Client: The target is the DUF7455 domain-containing protein from Arcanobacterium, possibly one domain of it: MNEKHEEFLESSNQDTYKLTTLDRCDACGAQAYVRAQMPFGVLLFCAHHAKKYQEKISQLATSVLDETYRIQA

The starting nanobody, numbered sequentially along its chain: QVQLQESGGGLVQPGGSLRLSCAASGFTFSDNASGWFRQAPGKEREFVAASYSSDGVTNYADSVKGRFTISTDNAKNTVYLQMNSLNSGDTAVYYCAAPDSSKSLISMFLSPMYWGQGTQVTVSS

In silico complex, binder last:
């Protein structure tokens, strides 16, 4: 049994984004839309917690991937 | 009460070297993450270097990689920043910093950061 078979069945034709539904906010477990490289590792945030902590993320993160435009109406 | 005290700053010529020190009381570097940040006049404080205590994992800002080295002397409860090949872009106040907790990455982020008072580094010809 090939464990990679389930990954092969995942649709790639719907996603052009780097963050997926498997990426969860480290603060609350909701779907993450922000990935912040911190001095001590990588943190993921939902849009709510990314906004709530935006100043601390700005002060500490060495790089930020922000895909929150995906949820704009 | 946690106190962090930086020292070793000063005036240095381009291409020169300095070693900064940060001594701690009420806090133990061997059990915790720590790092260095800097702030130039009119700019936001930026990350420079970090060390996670147990396995020597280190991280550096791209602008200082290969030139700066963070290290820790656990016997002296002191963290160092060796700065080589200095240029004018390195002129700043350098701060030693540590999170209140190192139990998990999110807890480190959510914890208050302890900061020193800063030490001035000036690179000028």
């Amino acid at each position: 049994m090939n464990e990679k078979h389930e990954e092969f069945l995942e649709s790639s034709n719907q996603d052009t984004y780097k963050l997926t539904t498997l990426d969860r906010c480290d603060a609350c477990g909701a779907q993450a839309y922000v990935r912040a490289q911190m001095p001590f590792g990588v943190l993921l945030f939902c849009a709510h917690h990314a906004k709530k902590y935006q100043e601390k993320i700005s002060q500490l993160a060495t790089s930020v991937l922000d895909e929150t435009y995906r949820i704009q109406a | 009460q946690v106190q962090l005290q930086e020292s070793g700053g000063g005036l240095v010529q381009p291409g020169g070297s300095l070693r900064l020190s940060c001594a701690a009381s009420g806090f133990t570097f061997s059990d915790n993450a720590s790092g260095w940040f800097r702030q130039a006049p009119g700019k936001e404080r930026e990350f420079v270097a970090a060390s996670y205590s147990s396995d020597g994992v280190t991280n550096y800002a791209d602008s200082v990689k290969g030139r700066f080295t963070i290290s820790t002397d656990n016997a002296k409860n002191t963290v160092y920043l060796q700065m080589n090949s200095l240029n004018s872009g390195d002129t700043a106040v350098y701060y030693c910093a540590a999170p209140d907790s190192s139990k998990s990455l999110i807890s480190m982020f959510l914890s208050p950061m302890y900061w020193g008072q800063g030490t001035q580094v000036t690179v000028s010809s």

Consultant: All structures and binding effects here are computed predictions, not laboratory measurements.

Client: The nanobody's Ile106, in CDR3, rests against target Asp26 and Leu43. Does Ile106 to Lys improve binding, or is it a liability?

Consultant: It's a predicted liability, and no reliable binding arrangement emerges. Lysine might pair with Asp26, but its charge probably suits Leu43 poorly.

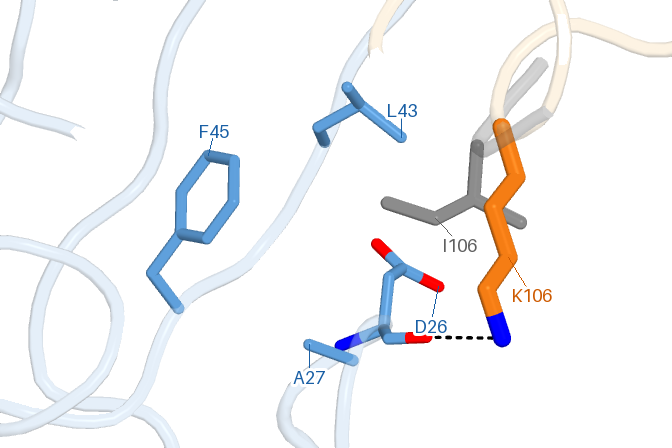
Ile106 to Lys beside target Asp26 and Leu43, with the old side chain gray, the new one orange and target residues blue. In every panel, a dashed line is a polar contact in that particular model; the discussion ignores those that don't recur across predictions.

Client: Our Leu105, also in CDR3, lies along target Phe40, Gly41, Val42 and Leu43. Is Leu105 to Trp with Ile106 to Asn stronger or weaker than the parent sequence?

Consultant: Weaker in the prediction, with uncertain placement. Tryptophan may crowd the strand, or asparagine may be too polar for Leu43.

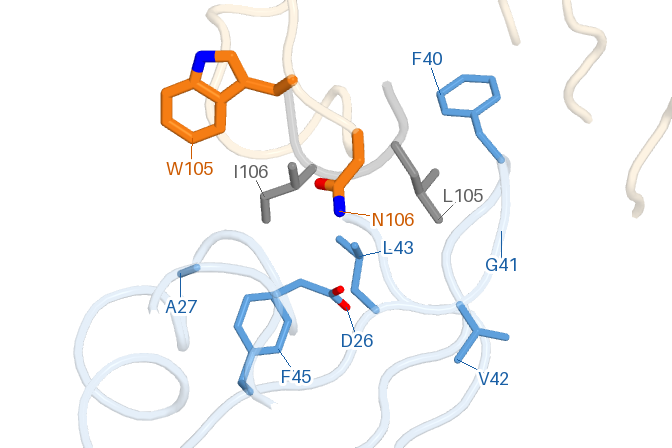
Leu105 to Trp and Ile106 to Asn, overlaid on the parent pose near target Phe40 and Leu43.

Client: In CDR2, Ala50 touches target Phe40. Will Ala50 to Met let the binder engage more strongly?

Consultant: No, about as strongly, as modelled. Methionine meets target Pro39 instead. Our Phe109 gains Phe40, while Ala33 loses it and Leu105 loses Val42, so the changes seem to cancel.

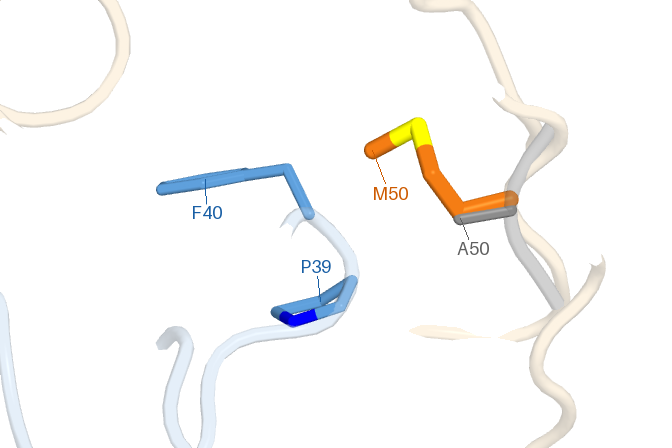
Ala50 to Met beside target Pro39 and Phe40.

Client: The backbone of our Ser111, in CDR3, hydrogen-bonds to target Lys56. What is the expected effect of Ser111 to Pro with Leu105 to Lys?

Consultant: Expected to diminish binding, leaving no dependable pose. Proline could distort the bonded backbone, and lysine brings charge to a hydrophobic patch.

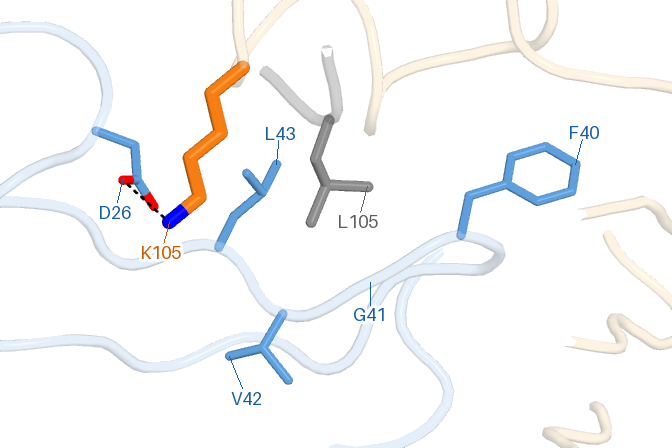
Leu105 to Lys near target Phe40, Val42 and Leu43.

Client: Ser34 in CDR1 grazes target Phe40, and Asn59 in CDR2 hydrogen-bonds to the backbone of target Pro39. Do Ser34 to Gly and Asn59 to Lys help or hurt?

Consultant: They're predicted to hurt, and the docking is unclear. Losing the asparagine's bond could explain it, as could glycine loosening CDR1.

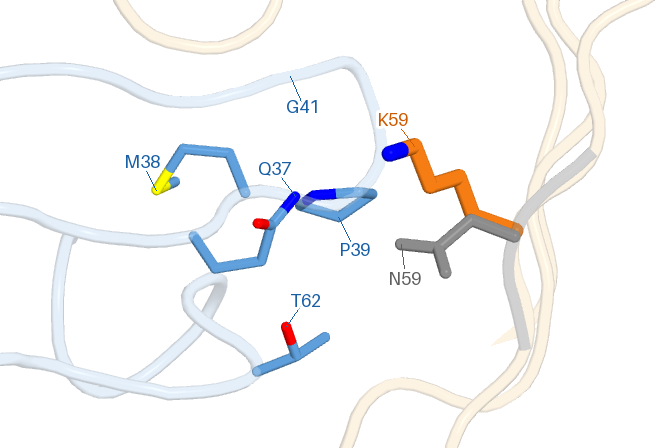
Asn59 to Lys, overlaid on the parent pose near target Pro39.

Client: Leu110 in CDR3 leans on target Tyr53. Is Leu110 to Trp with Ala50 to Tyr, beside target Phe40, stronger or weaker?

Consultant: Predicted weaker, with no convincing pose. Position 50 accommodates methionine, but one or both of these rigid rings may not fit.

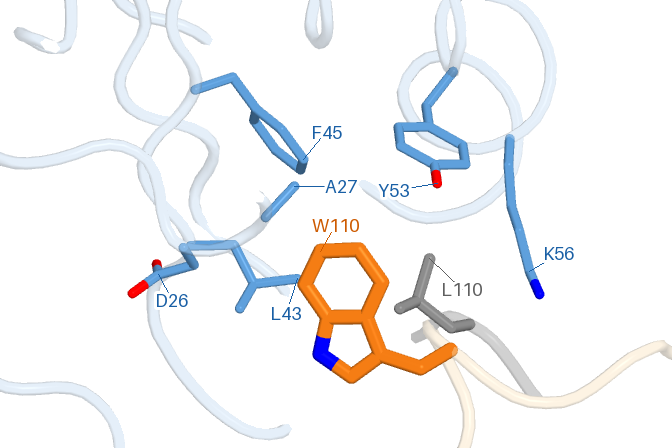
Leu110 to Trp near target Tyr53 and Lys56.

Client: Will Asn59 to Trp and Ser111 to Gly, at our hydrogen bonds to target Pro39 and Lys56, give tighter engagement?

Consultant: No, looser, by prediction, and the placement is unresolved. Tryptophan cannot mimic asparagine's small amide, and glycine may make CDR3 too flexible.

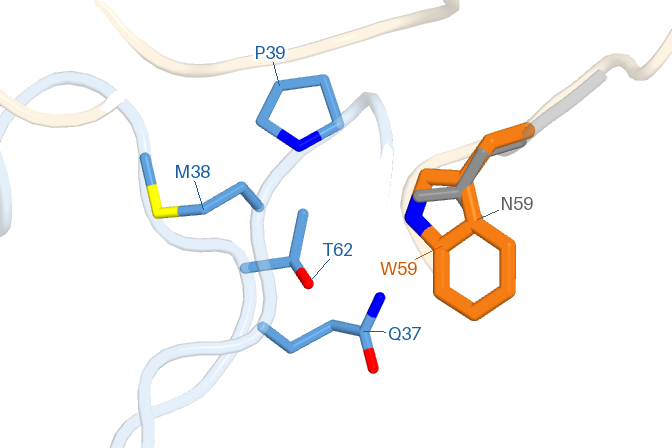
Asn59 to Trp, overlaid on the parent pose near target Pro39.

Client: Met113 in CDR3 has no consistent target contact. What should I expect from Met113 to Trp?

Consultant: It's expected to enhance binding, so this becomes the parent sequence. Tryptophan reaches target Phe40 and Leu60, although our Leu105 loses Val42. The broad ring probably covers hydrophobic surface that methionine leaves exposed.

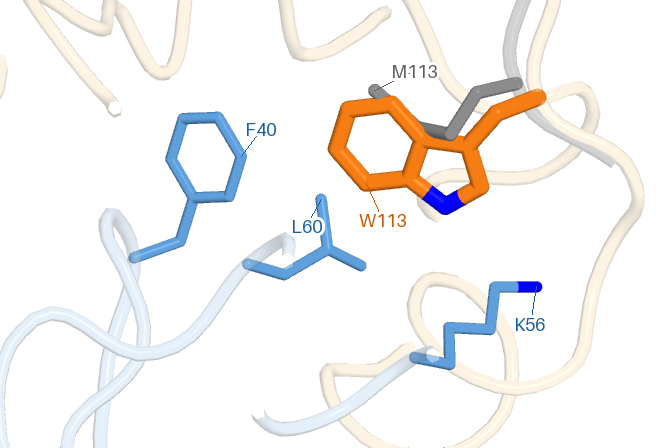
Met113 to Trp with target Phe40, Lys56 and Leu60.

Client: Ala33 in CDR1 sits against target Phe40. Is Ala33 to Gly an improvement or a liability?

Consultant: Neither; it's predicted neutral and isn't kept. Glycine only brushes Phe40. Perhaps in compensation, our Phe37 gains target Pro39, and our Arg45 hydrogen-bonds to the backbone of target Gln59.

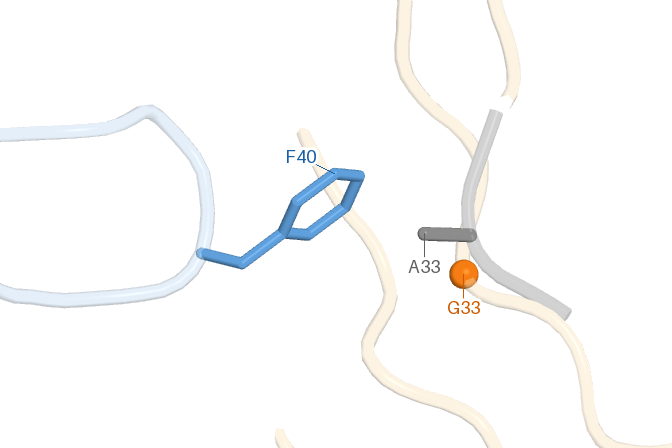
Ala33 to Gly beside target Phe40.

Client: Phe109 in CDR3 nestles among target Met38, Leu43, Phe45, Tyr53, Lys56, Ile57 and Leu60, with a backbone hydrogen bond to Lys56. Is Phe109 to Asp with Ile106 to Val stronger or weaker?

Consultant: Far weaker in the model, without a credible pose. Burying a carboxylate in that hydrophobic pocket seems the likelier cause, though the shorter valine may contribute.

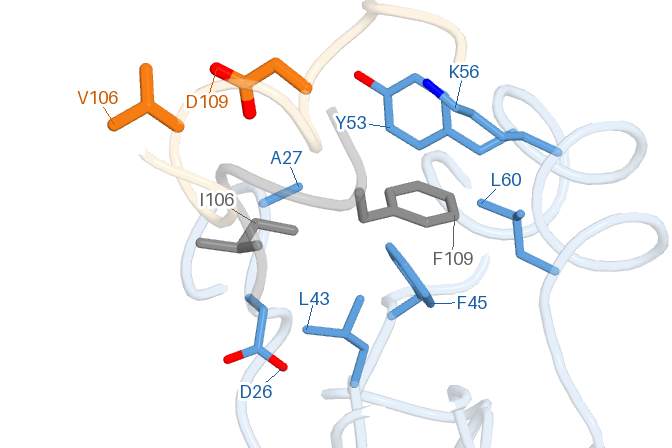
Phe109 to Asp and Ile106 to Val, overlaid on the parent pose near target Leu43, Phe45 and Tyr53.

Client: Tyr52 in CDR2 contacts target Phe40, while Pro99 in CDR3 currently makes no lasting contact. Will Tyr52 to Leu with Pro99 to Val bind more strongly?

Consultant: Yes, more strongly, as computed, and both join the parent sequence. Leucine retains Phe40, valine makes no stable contact, and our framework Trp115 gains target Leu60. The loops may settle better, but neither substitution can be credited alone.

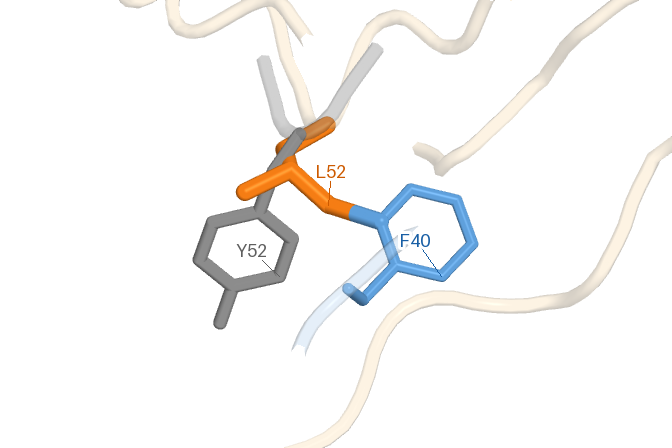
Tyr52 to Leu beside target Phe40.

Client: Our Trp113 now touches target Phe40, Lys56 and Leu60, and Ser111 still bonds to Lys56. What is the expected effect of Trp113 to Leu with Ser111 to Asp?

Consultant: Expected to diminish binding greatly, with no trustworthy pose. Leucine probably cannot span what the ring covers, and aspartate may disturb the loop despite the nearby positive charge.

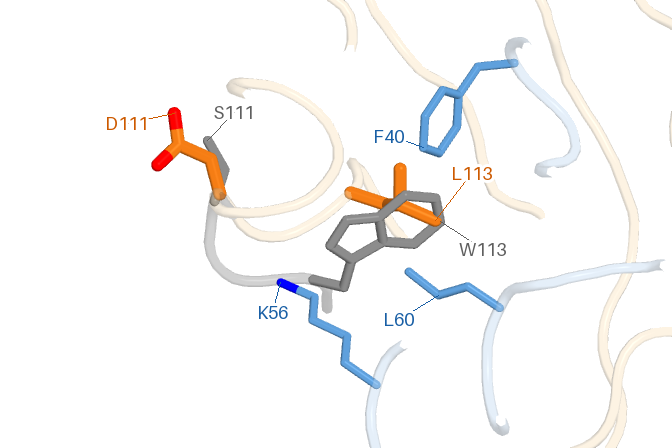
Trp113 to Leu and Ser111 to Asp with target Phe40, Lys56 and Leu60.

Client: Ser107 in CDR3 has no regular target contact. Does Ser107 to Glu help or hurt when paired with Ala33 to Gly, beside target Phe40?

Consultant: The pair is predicted to help, and both carry forward. Glycine skims Phe40 and glutamate finds no steady partner, but our Val99 gains Phe40 and Trp113 gains Pro39. Gly33 alone is neutral in the earlier parent sequence, so the gain may come from Glu107 or the changed surroundings.

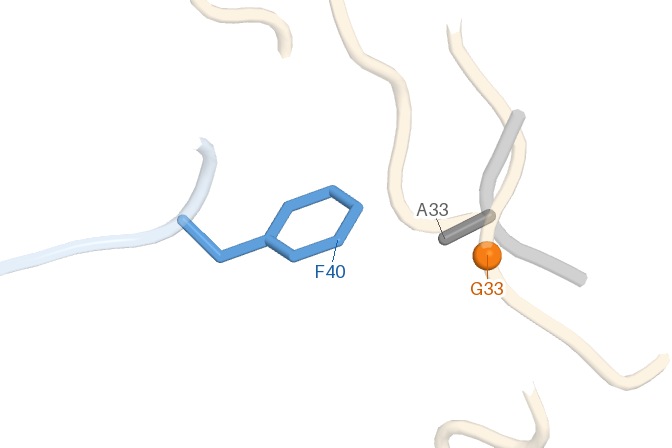
Ala33 to Gly next to target Phe40.

Client: Our Ile106 now touches target Asp26, Ala27, Leu43 and Phe45. Is Ile106 to Leu with Ser111 to Ala, at the bond to Lys56, stronger or weaker?

Consultant: Neither, about on par in the prediction, so the parent sequence stays. Leucine keeps only Ala27 and Leu43. Alanine preserves the Lys56 bond, which uses the backbone and so needs no hydroxyl.

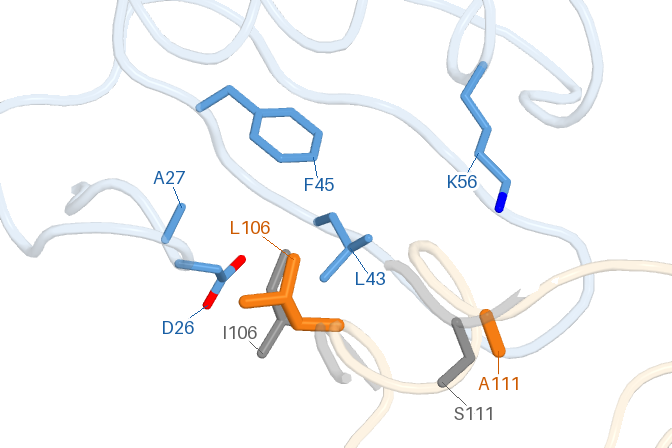
Ile106 to Leu and Ser111 to Ala with target Ala27, Leu43 and Lys56.

Client: Ser101 in CDR3 has no persistent target contact. Will Ser101 to Val strengthen engagement?

Consultant: No, it's predicted to weaken it. Valine gains no contact, and our Val99 loses target Phe40, perhaps because the branched side chain shifts the loop.

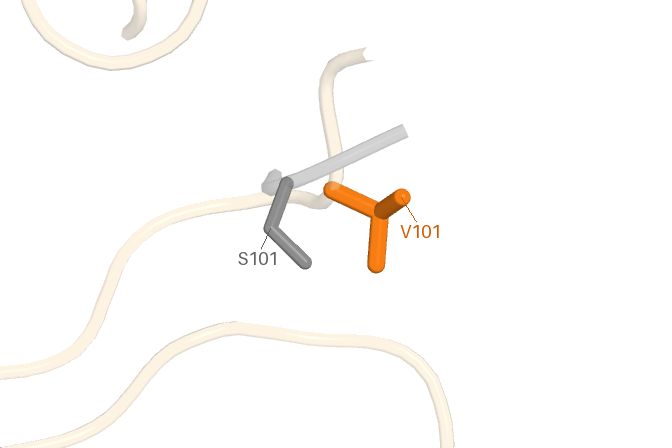
Ser101 to Val, with no target residue close enough to draw.

Client: Our Gly33 skims target Phe40, and Phe109 fills the hydrophobic pocket. What do you expect from Gly33 to Tyr with Phe109 to Asn?

Consultant: Sharply diminished binding is expected, with no well-defined pose. Even an uncharged polar residue probably suits that pocket badly, and tyrosine may crowd Phe40.

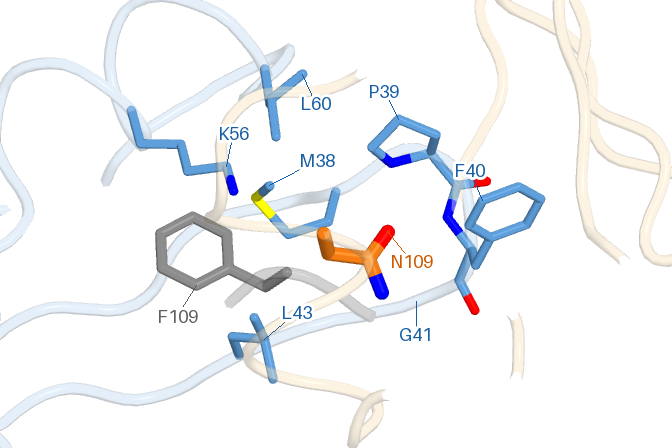
Phe109 to Asn, overlaid on the parent pose near target Met38, Leu43 and Leu60.

Client: Phe29 in CDR1 has no steady hold on the target. Is Phe29 to Leu with Ile106 to Leu, beside target Leu43, an improvement or a liability?

Consultant: A predicted liability. Leu29 makes no stable contact either, and Leu106 again loses target Asp26 and Phe45. Since Leu106 is tolerated alongside Ala111, Phe29 may support the nanobody's own structure, but the contacts don't settle it.

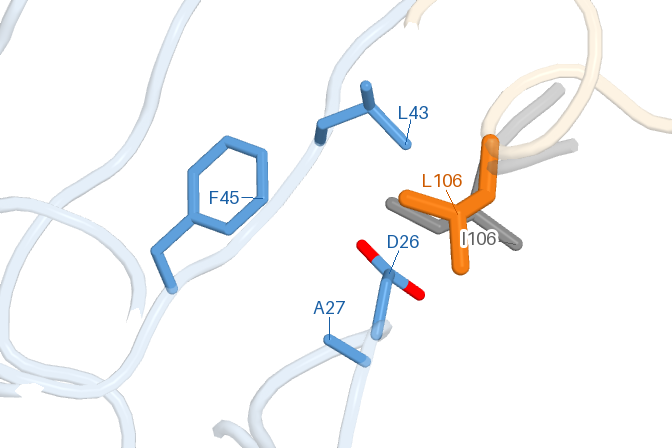
Ile106 to Leu with target Asp26, Ala27, Leu43 and Phe45.

Client: Which design is best overall?

Consultant: It combines Ala33 to Gly, Tyr52 to Leu, Pro99 to Val, Ser107 to Glu and Met113 to Trp. It is predicted to bind far better than the start, with moderate confidence in the interface.

Its sequence: QVQLQESGGGLVQPGGSLRLSCAASGFTFSDNGSGWFRQAPGKEREFVAASLSSDGVTNYADSVKGRFTISTDNAKNTVYLQMNSLNSGDTAVYYCAAVDSSKSLIEMFLSPWYWGQGTQVTVSS

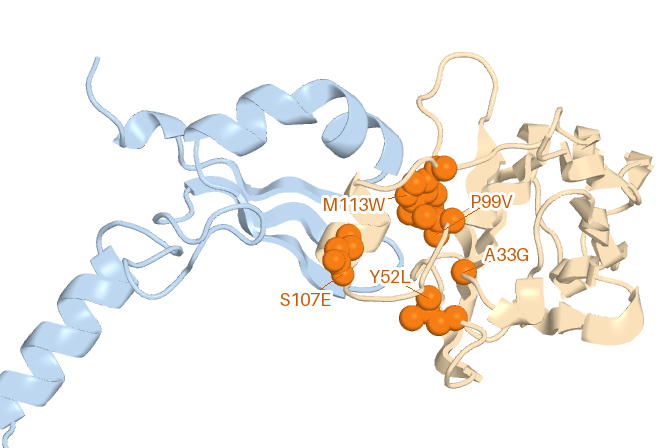
The final complex, target pale blue and binder pale orange, with side chains that differ from the start as orange spheres.

Client: What does this target want from a binder?

Consultant: The predictions favor broad hydrophobic coverage, mostly from CDR3. Binder Phe109 fills the pocket between the target's strands and helix, flanked by aliphatic residues at 105, 106 and 110. A large aromatic at 113 spans target Pro39, Phe40 and Leu60, with framework Phe37 and Trp115 also covering Leu60. Around target Phe40, small residues at binder positions 33 and 50 and medium hydrophobic ones at 52 and 99 fit well. Asn59 and the backbone of a serine or alanine at 111 supply hydrogen bonds.

They disfavor lysine at binder position 106 and valine at 101. With less certainty, because these substitutions come in pairs, they argue against polar residues at 105, 106 or 109, bulky rings at 33, 50, 105 or 110, proline, glycine or aspartate at 111, and replacing Phe29, Asn59 or Trp113.